A 63-residue minibinder against Bacillales DinB: a computed design run

The target is damage-inducible protein DinB from Bacillales.

Target sequence: MIHFFEYNWQVRDEWFSWCYQLSREELLKKRTGGMSSILQTFFHIIDVEYSWIRAIQGKQDIVLSFEEHDTLEKLQALSSAHRPEIADFLSHLNFSNKRYVTVPWDSTSYTEADILHHIIIHEIHHIGQLSIWAREVNKQPISSHYVGRNIKDIPSYFSKNN

Starting binder sequence: MSERMRELMRRADEVEERIAETIEMKKKAGGERAARLEAILQKLYKEDKHLYFAMDPVEAQEN

Predicted complex (target, then binder):
Amino acid sequence: MIHFFEYNWQVRDEWFSWCYQLSREELLKKRTGGMSSILQTFFHIIDVEYSWIRAIQGKQDIVLSFEEHDTLEKLQALSSAHRPEIADFLSHLNFSNKRYVTVPWDSTSYTEADILHHIIIHEIHHIGQLSIWAREVNKQPISSHYVGRNIKDIPSYFSKNN
Amino acid sequence: MSERMRELMRRADEVEERIAETIEMKKKAGGERAARLEAILQKLYKEDKHLYFAMDPVEAQEN
Repeated sequence: MIHFFEYNWQVRDEWFSWCYQLSREELLKKRTGGMSSILQTFFHIIDVEYSWIRAIQGKQDIVLSFEEHDTLEKLQALSSAHRPEIADFLSHLNFSNKRYVTVPWDSTSYTEADILHHIIIHEIHHIGQLSIWAREVNKQPISSHYVGRNIKDIPSYFSKNN
Repeated sequence: MSERMRELMRRADEVEERIAETIEMKKKAGGERAARLEAILQKLYKEDKHLYFAMDPVEAQEN
């Protein structure tokens, strides 16, 4: 489970770096598919990840503003700020007892495992759109290759602060 | 693109325009008016979030 979050974070960070070759106009351009623009798509990925993780923990949702995070630097900072909380939560997971969660925006209960898989899959889906847009602007997309990435032997996080 | 998807995108554009306008008004305001405009912004941010969740094929069923 935690290895898939680390995979998504590595790929996300590579896409952040890749995006510095684009102008602000290109980053904000309304495109077909995804969440309209490259920046809005990043914001949505980060916002969905954090909203579900807050909900699993039984914490109040934090309503984020795209207008306050409308540059690559701000989105990178936002993404980095959430990771210690997410990593700490993931380090305490126990799937021996099936736990059901009711989220504030849906009356249906989901298992913790289903929510975590949903977060992982949601990002992978939207990252695929960035690969299409990269080709549309005549640039090489980031590799999504999982096999051969240095993930499996990444040390567990100690209870780290930001 | 479906008619519902076009409508959601149009509504998101309108909400985002109102957000931009409300931010500018808040910059010029002080005291209680600034606090009231911040409360309006929080409602607009929530509406914008719900629209993007509705437009997301992974979070919502196609209508």

Every structure and every binding outcome described here was computed by structure-based prediction; none was measured in the laboratory.

The first candidate carried a single swap in the starting design, which served as the first baseline: lysine 49 to aspartate, on the binder's second helix. In this variant the binder's hold on the target was predicted to be much weaker. In the baseline, Lys49 formed salt bridges with the target's Asp47 and Asp61, lay against Asp47 and hydrogen-bonded to the target's Ser51. With Asp49 in its place, the model could not settle on a reliable placement of the binder, so no new contacts can be described. The likely reason is charge: the swap put a third acid beside two acids of the target, where a base had been. The baseline stayed as it was.

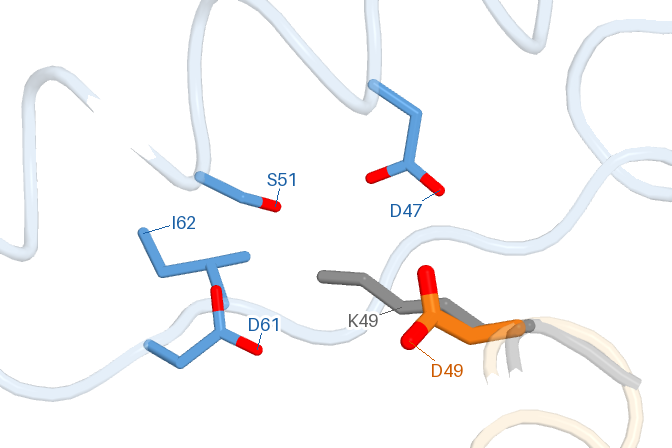
Close-up of lysine 49 to aspartate, laid onto the earlier design's pose, with target residues Asp47, Ser51, Asp61 and Ile62; the old side chain is gray, the new one orange and the target's residues blue. In every panel, a dashed line is a polar contact in that particular model; only those that persist from model to model count as bonds in the text.

The next candidate combined three swaps on the second helix: tyrosine 45 to threonine, lysine 46 to valine, and aspartate 56 to glutamine. Against the baseline, this variant was predicted to lose heavily on affinity. Before the change, Tyr45 rested on the target's Ser65 and Lys46 on its Val63. Asp56 was busier, hydrogen-bonding to the target's His44, His122 and His126 and touching Met35 as well. None of these contacts could be traced afterward, because the predicted complex was no longer dependable. Glutamine is polar but uncharged, so losing the acid among three histidines may have hurt. With three swaps made at once, though, the blame can't be assigned to any one of them. The baseline was kept.

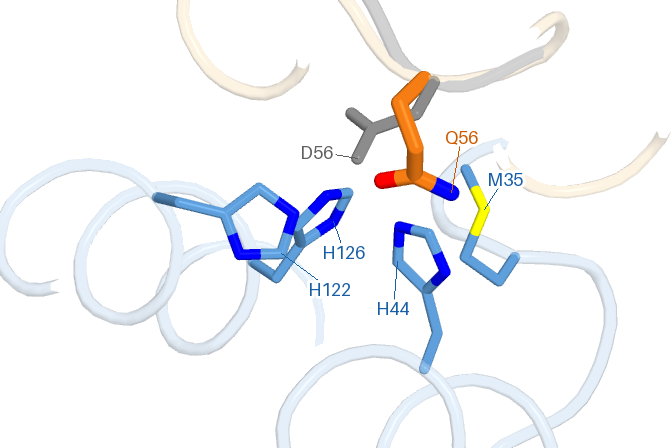
Close-up of aspartate 56 to glutamine, laid onto the earlier design's pose, with target residues Met35, His44, His122 and His126.

The third candidate returned to position 49 with one swap, lysine 49 to arginine. The verdict was a much improved binder, by prediction. Lys49 had bridged Asp47 and Asp61 and hydrogen-bonded to Ser51. Arg49 kept both salt bridges, gave up the Ser51 bond, and used its side chain to hydrogen-bond to the backbone of the target's Ile62 while lying against Val63. Elsewhere on the same helix, the binder's Phe53 came into contact with the target's Trp105. A plausible reading is that arginine, with its larger charged group, can hold the two acids and still reach a further partner. This design became the new baseline.

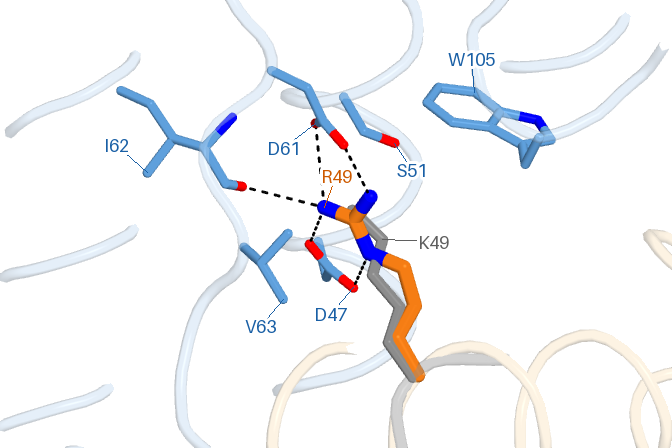
Close-up of lysine 49 to arginine, with target residues Asp47, Ser51, Asp61, Ile62, Val63 and Trp105.

From that baseline, a candidate took three swaps toward the end of the binder: arginine 49 to leucine, glutamate 59 to aspartate, and glutamine 61 to methionine. In this variant the binder's grip on the target was predicted to be far weaker. Arg49 had been bridging Asp47 and Asp61. Glu59 had hydrogen-bonded to the target's Trp52 and His118 and lain against Val48, Trp52 and His122, while Gln61 had hydrogen-bonded to Asp106 and Tyr110. The model offered no trustworthy arrangement for the replacements. Leucine has no charge to offer the two acids, which probably counted against it, but the swaps at 59 and 61 may have contributed too. The arginine 49 design remained the baseline.

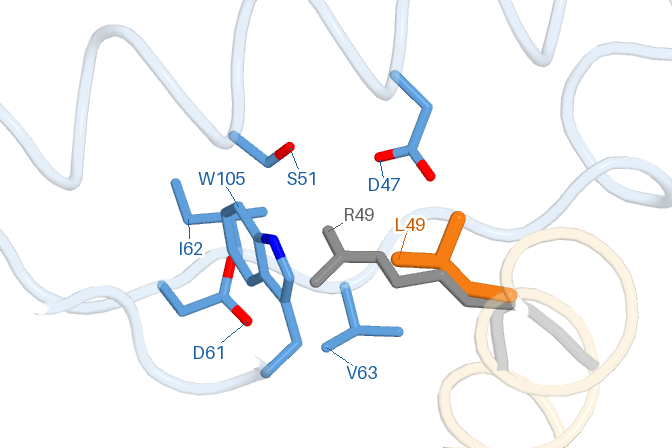
Close-up of arginine 49 to leucine, laid onto the earlier design's pose, with target residues Asp47, Ser51, Asp61, Ile62, Val63 and Trp105.

Another triple candidate touched both helices: aspartate 13 to glutamate and isoleucine 19 to serine on the first, aspartate 56 to glutamate on the second. Set against the baseline, it was predicted to lose on affinity by a wide margin. In the baseline Asp13 made a salt bridge with the target's Lys30, Ile19 lay against the target's Glu67, and Asp56 sat among His44, His122 and His126. After the swaps, the position of the binder could not be predicted with any confidence. Two of the changes kept the negative charge and only lengthened the side chain, whereas serine replaced a greasy residue with a small polar one. The contacts don't show which of the three mattered, and the baseline held.

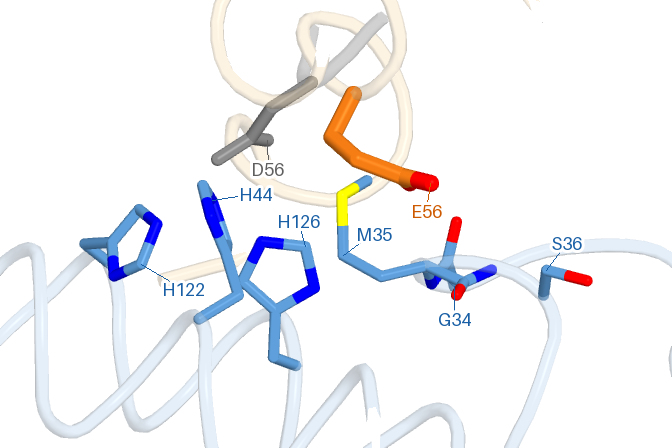
Close-up of aspartate 56 to glutamate, laid onto the earlier design's pose, with target residues Gly34, Met35, Ser36, His44, His122 and His126.

Position 49 came up again, alone this time, with arginine 49 to glutamine. The verdict was a badly impaired binder, again as a prediction. Arg49 had supplied the salt bridges to Asp47 and Asp61 and the hydrogen bond to the backbone of Ile62. Glutamine can hydrogen-bond but carries no charge, so it could not have kept the salt bridges, and the model lost its certainty about the complex. Since nothing else had changed, this swap alone accounts for the predicted loss. The baseline kept its arginine.

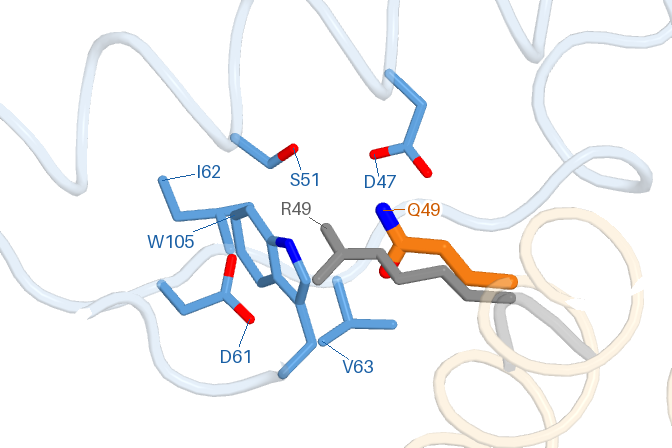
Close-up of arginine 49 to glutamine, laid onto the earlier design's pose, with target residues Asp47, Ser51, Asp61, Ile62, Val63 and Trp105.

The following candidate made a single, conservative swap on the first helix, isoleucine 19 to leucine. The binder's hold on the target was predicted to be much weaker in this variant. Ile19 had one listed contact in the baseline, against the target's Glu67, and no dependable contact could be assigned to Leu19. The two side chains are equally greasy and the same size, differing only in where they branch. The contacts don't explain so large an effect from so small a change. The baseline was unchanged.

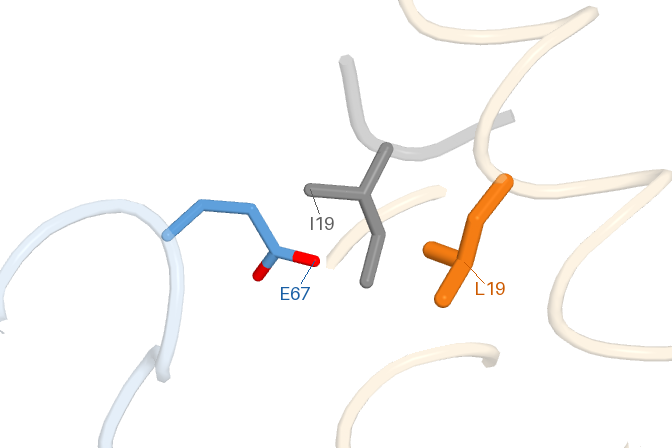
Close-up of isoleucine 19 to leucine, with target residue Glu67.

Three swaps came together in the next candidate: aspartate 13 to glutamate, arginine 49 to asparagine, and glutamine 61 to arginine. Compared with the baseline, the variant was predicted to lose on affinity, and by a lot. The baseline contacts at stake were the salt bridge from Asp13 to the target's Lys30, the bridges from Arg49 to Asp47 and Asp61, and the hydrogen bonds from Gln61 to Asp106 and Tyr110. None could be followed into the variant, whose pose was too uncertain to read. Asparagine is short and uncharged, a poor stand-in for arginine beside two acids, and that may be part of the story. The other two swaps can't be cleared, however. The baseline stood.

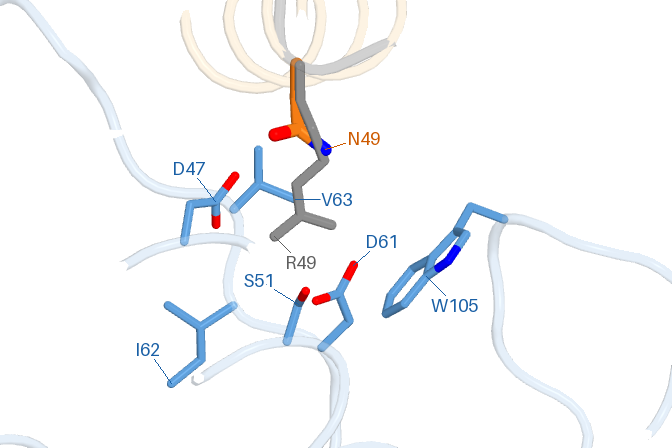
Close-up of arginine 49 to asparagine, laid onto the earlier design's pose, with target residues Asp47, Ser51, Asp61, Ile62, Val63 and Trp105.

Isoleucine 19 to alanine was the only swap in the candidate after that. The verdict was a strongly impaired binder, in the model's estimate. The side chain that had rested on the target's Glu67 was cut back to a single methyl group, and the predicted complex lost its definition. Lost bulk is a reasonable guess for the cause here, although it can't account for the leucine result at the same position. The baseline kept Ile19.

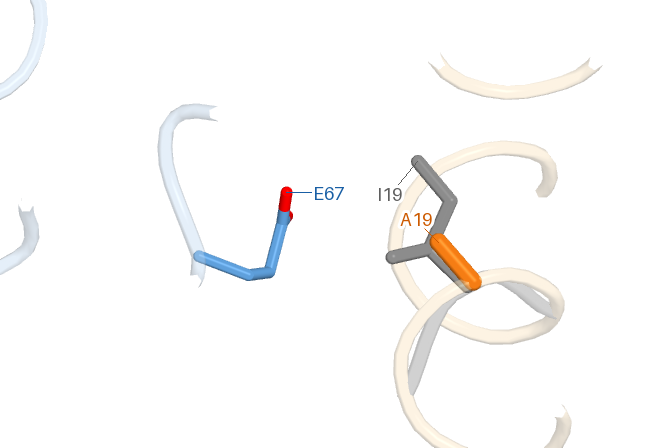
Close-up of isoleucine 19 to alanine, laid onto the earlier design's pose, with target residue Glu67.

An aromatic residue was then placed at position 49, through the single swap arginine 49 to tyrosine. In this variant the binder's hold was predicted to be much weaker. Tyrosine is large and can hydrogen-bond, but it is neutral, so the salt bridges that Arg49 made with the target's Asp47 and Asp61 had no replacement. The model gave no placement that could be relied on. Size without charge, it seems, was not enough at this spot, and the baseline was retained.

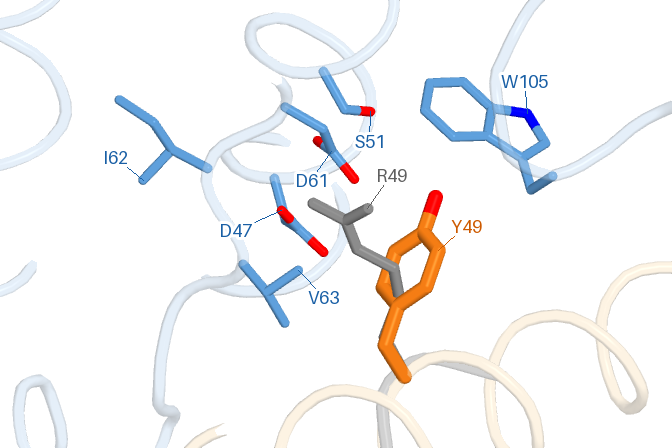
Close-up of arginine 49 to tyrosine, laid onto the earlier design's pose, with target residues Asp47, Ser51, Asp61, Ile62, Val63 and Trp105.

The next candidate tested position 56 by itself, with aspartate 56 to histidine. Against the baseline it was predicted to lose on affinity by a large margin. Asp56 had hydrogen-bonded to three target histidines, His44, His122 and His126, and had also touched Met35. The swap added a fourth histidine to that cluster and removed the only acid the binder had placed there, which probably explains the loss. No reliable contacts could be listed for His56. The baseline kept its aspartate.

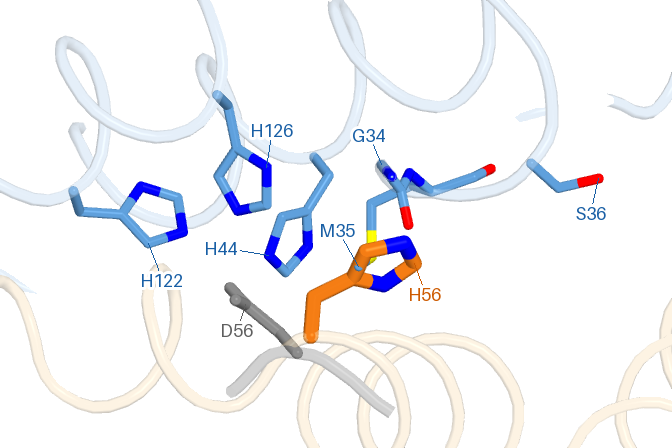
Close-up of aspartate 56 to histidine, laid onto the earlier design's pose, with target residues Gly34, Met35, Ser36, His44, His122 and His126.

Histidine was also placed at position 49, in the single swap arginine 49 to histidine. The verdict was a much impaired binder, by prediction. Histidine is shorter than arginine and mostly uncharged at neutral pH, so it was probably a weak partner for the target's Asp47 and Asp61. Once more the model could not say with assurance where the binder sat. The baseline did not change.

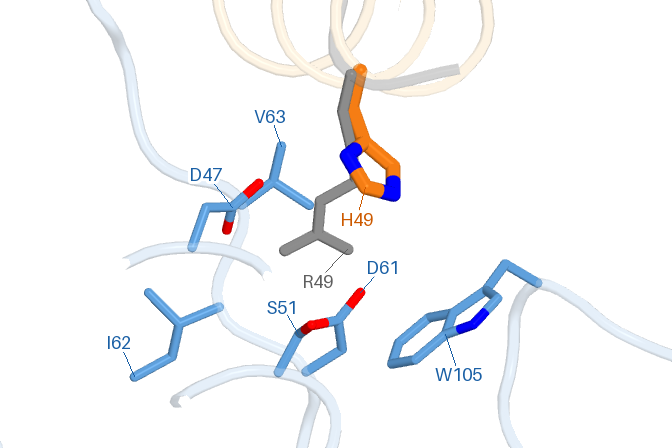
Close-up of arginine 49 to histidine, laid onto the earlier design's pose, with target residues Asp47, Ser51, Asp61, Ile62, Val63 and Trp105.

The candidate that followed carried arginine 49 to methionine and nothing else. The binder's hold on the target was predicted to be far weaker. Methionine is long and flexible, and could in principle lie against Val63 as Arg49 did, but it has no charge for Asp47 or Asp61. The predicted pose was again too unsure to interpret. The baseline kept Arg49.

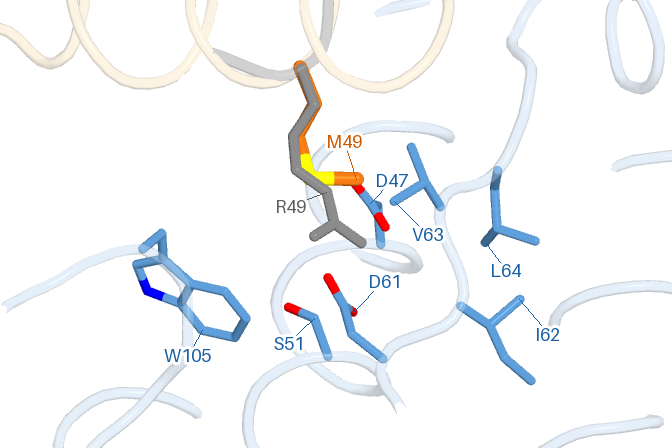
Close-up of arginine 49 to methionine, laid onto the earlier design's pose, with target residues Asp47, Ser51, Asp61, Ile62, Val63, Leu64 and Trp105.

Three swaps away from position 49 made up the next candidate: glutamate 16 to lysine on the first helix, with glutamine 42 to isoleucine and proline 57 to asparagine on the second. Against the baseline, this variant was predicted to win on affinity, and by a large margin. Glu16 had hydrogen-bonded to the target's Gln40; Lys16 kept that bond and added a salt bridge to the target's Glu67. Residue 42 only grazed Val63 before and after, and position 57 went from a slight touch on His125 to no lasting contact. Nearby, the binder's Met55 gained Met35 and Glu59 gained His125, while Arg49 lost Val63, Asp56 lost Met35 and Val58 lost His122. The new salt bridge is the clearest gain, but these contacts alone can't divide the credit among the swaps. This design became the baseline.

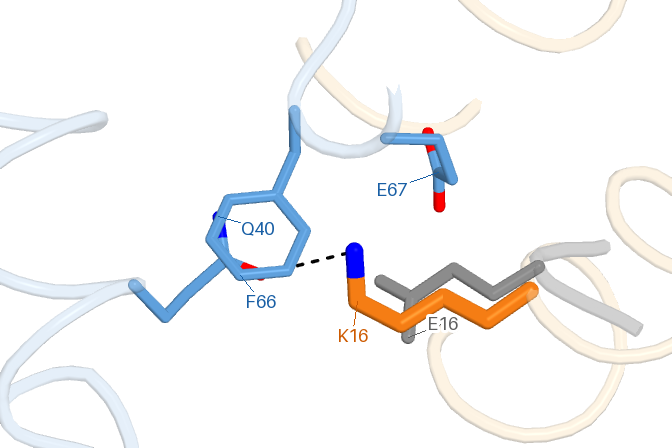
Close-up of glutamate 16 to lysine, with target residues Gln40, Phe66 and Glu67.

One of those swaps was then reversed on its own, lysine 16 to glutamate, with Ile42 and Asn57 left in place. The verdict was an equivalent binder, with predicted binding about the same. Glu16 made only slight contact with the target's Gln40 and Glu67, so the hydrogen bond and the salt bridge were both gone, and the binder's Asp48 now sat near Glu67 with like charge. That the prediction barely moved suggests the Lys16 salt bridge was worth little here, and that the previous gain came mostly with the other two swaps, though their contacts don't show how. With no advantage for the reversal, the baseline kept Lys16.

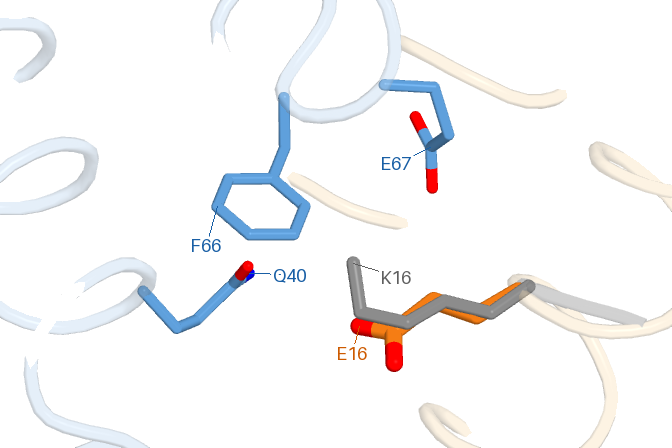
Close-up of lysine 16 to glutamate, with target residues Gln40, Phe66 and Glu67.

The last candidate joined three swaps on the second helix: arginine 49 to methionine, tyrosine 52 to histidine, and phenylalanine 53 to serine. In this variant the binder's hold was predicted to be much weaker. Arg49 had bridged Asp47 and Asp61, Tyr52 had lain against Met35 and Gln40 with a hydrogen bond to Gln40, and Phe53 had rested on His44, Val48 and Trp105. No dependable pose emerged. Methionine at 49 had already been predicted to be very damaging alone, so the separate effects of the swaps at 52 and 53 remain unknown. The baseline stood.

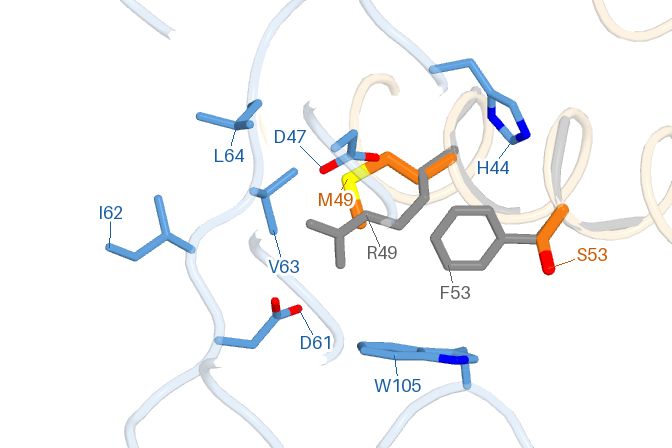
Close-up of arginine 49 to methionine and phenylalanine 53 to serine, laid onto the earlier design's pose, with target residues His44, Asp47, Asp61, Ile62, Val63, Leu64 and Trp105.

The overall best was therefore the design with Arg49, Lys16, Ile42 and Asn57, predicted to bind far better than the starting design.

Final binder sequence: MSERMRELMRRADEVKERIAETIEMKKKAGGERAARLEAILIKLYKEDRHLYFAMDNVEAQEN

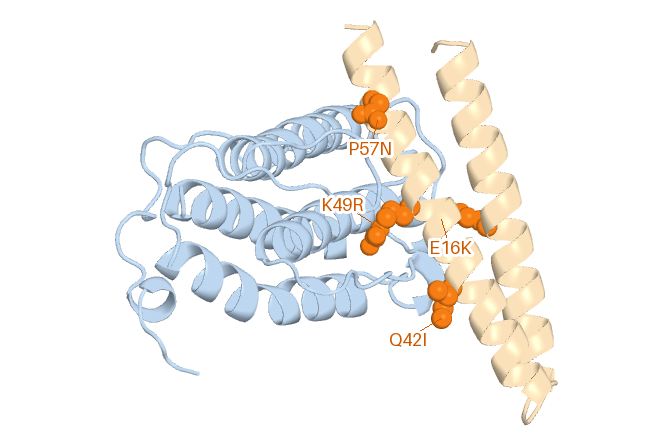
The whole final complex, with the target in pale blue, the binder in pale orange, and the side chains that differ from the start shown as orange spheres.

For this target, the predictions favor a binder whose second helix carries most of the interface. Position 49 has the clearest lesson: it faces the target's Asp47 and Asp61 and wants a positive charge, with arginine well ahead of lysine. Aspartate, glutamine, tyrosine, histidine and methionine were each predicted to fail there on their own, and leucine and asparagine failed in combinations. Position 56, among the target's His44, His122 and His126, favors aspartate. Histidine should be avoided there; glutamine and glutamate look doubtful, but were tried only alongside other swaps.

On the first helix, position 19 favors isoleucine against the target's Glu67. Even leucine and alanine were predicted to be costly, for reasons the contacts don't fully give, so it is best left alone. Position 16 is tolerant, accepting lysine or glutamate about equally. Isoleucine at 42 and asparagine at 57 are worth keeping as a pair, since their separate effects were never tested. Asp13 opposite Lys30, Tyr52 on Met35 and Gln40, and Phe53 against His44, Val48 and Trp105 make sensible contacts in the final model. Keeping them is the cautious choice, but their swaps were tested only in groups, so how much each one matters is still open.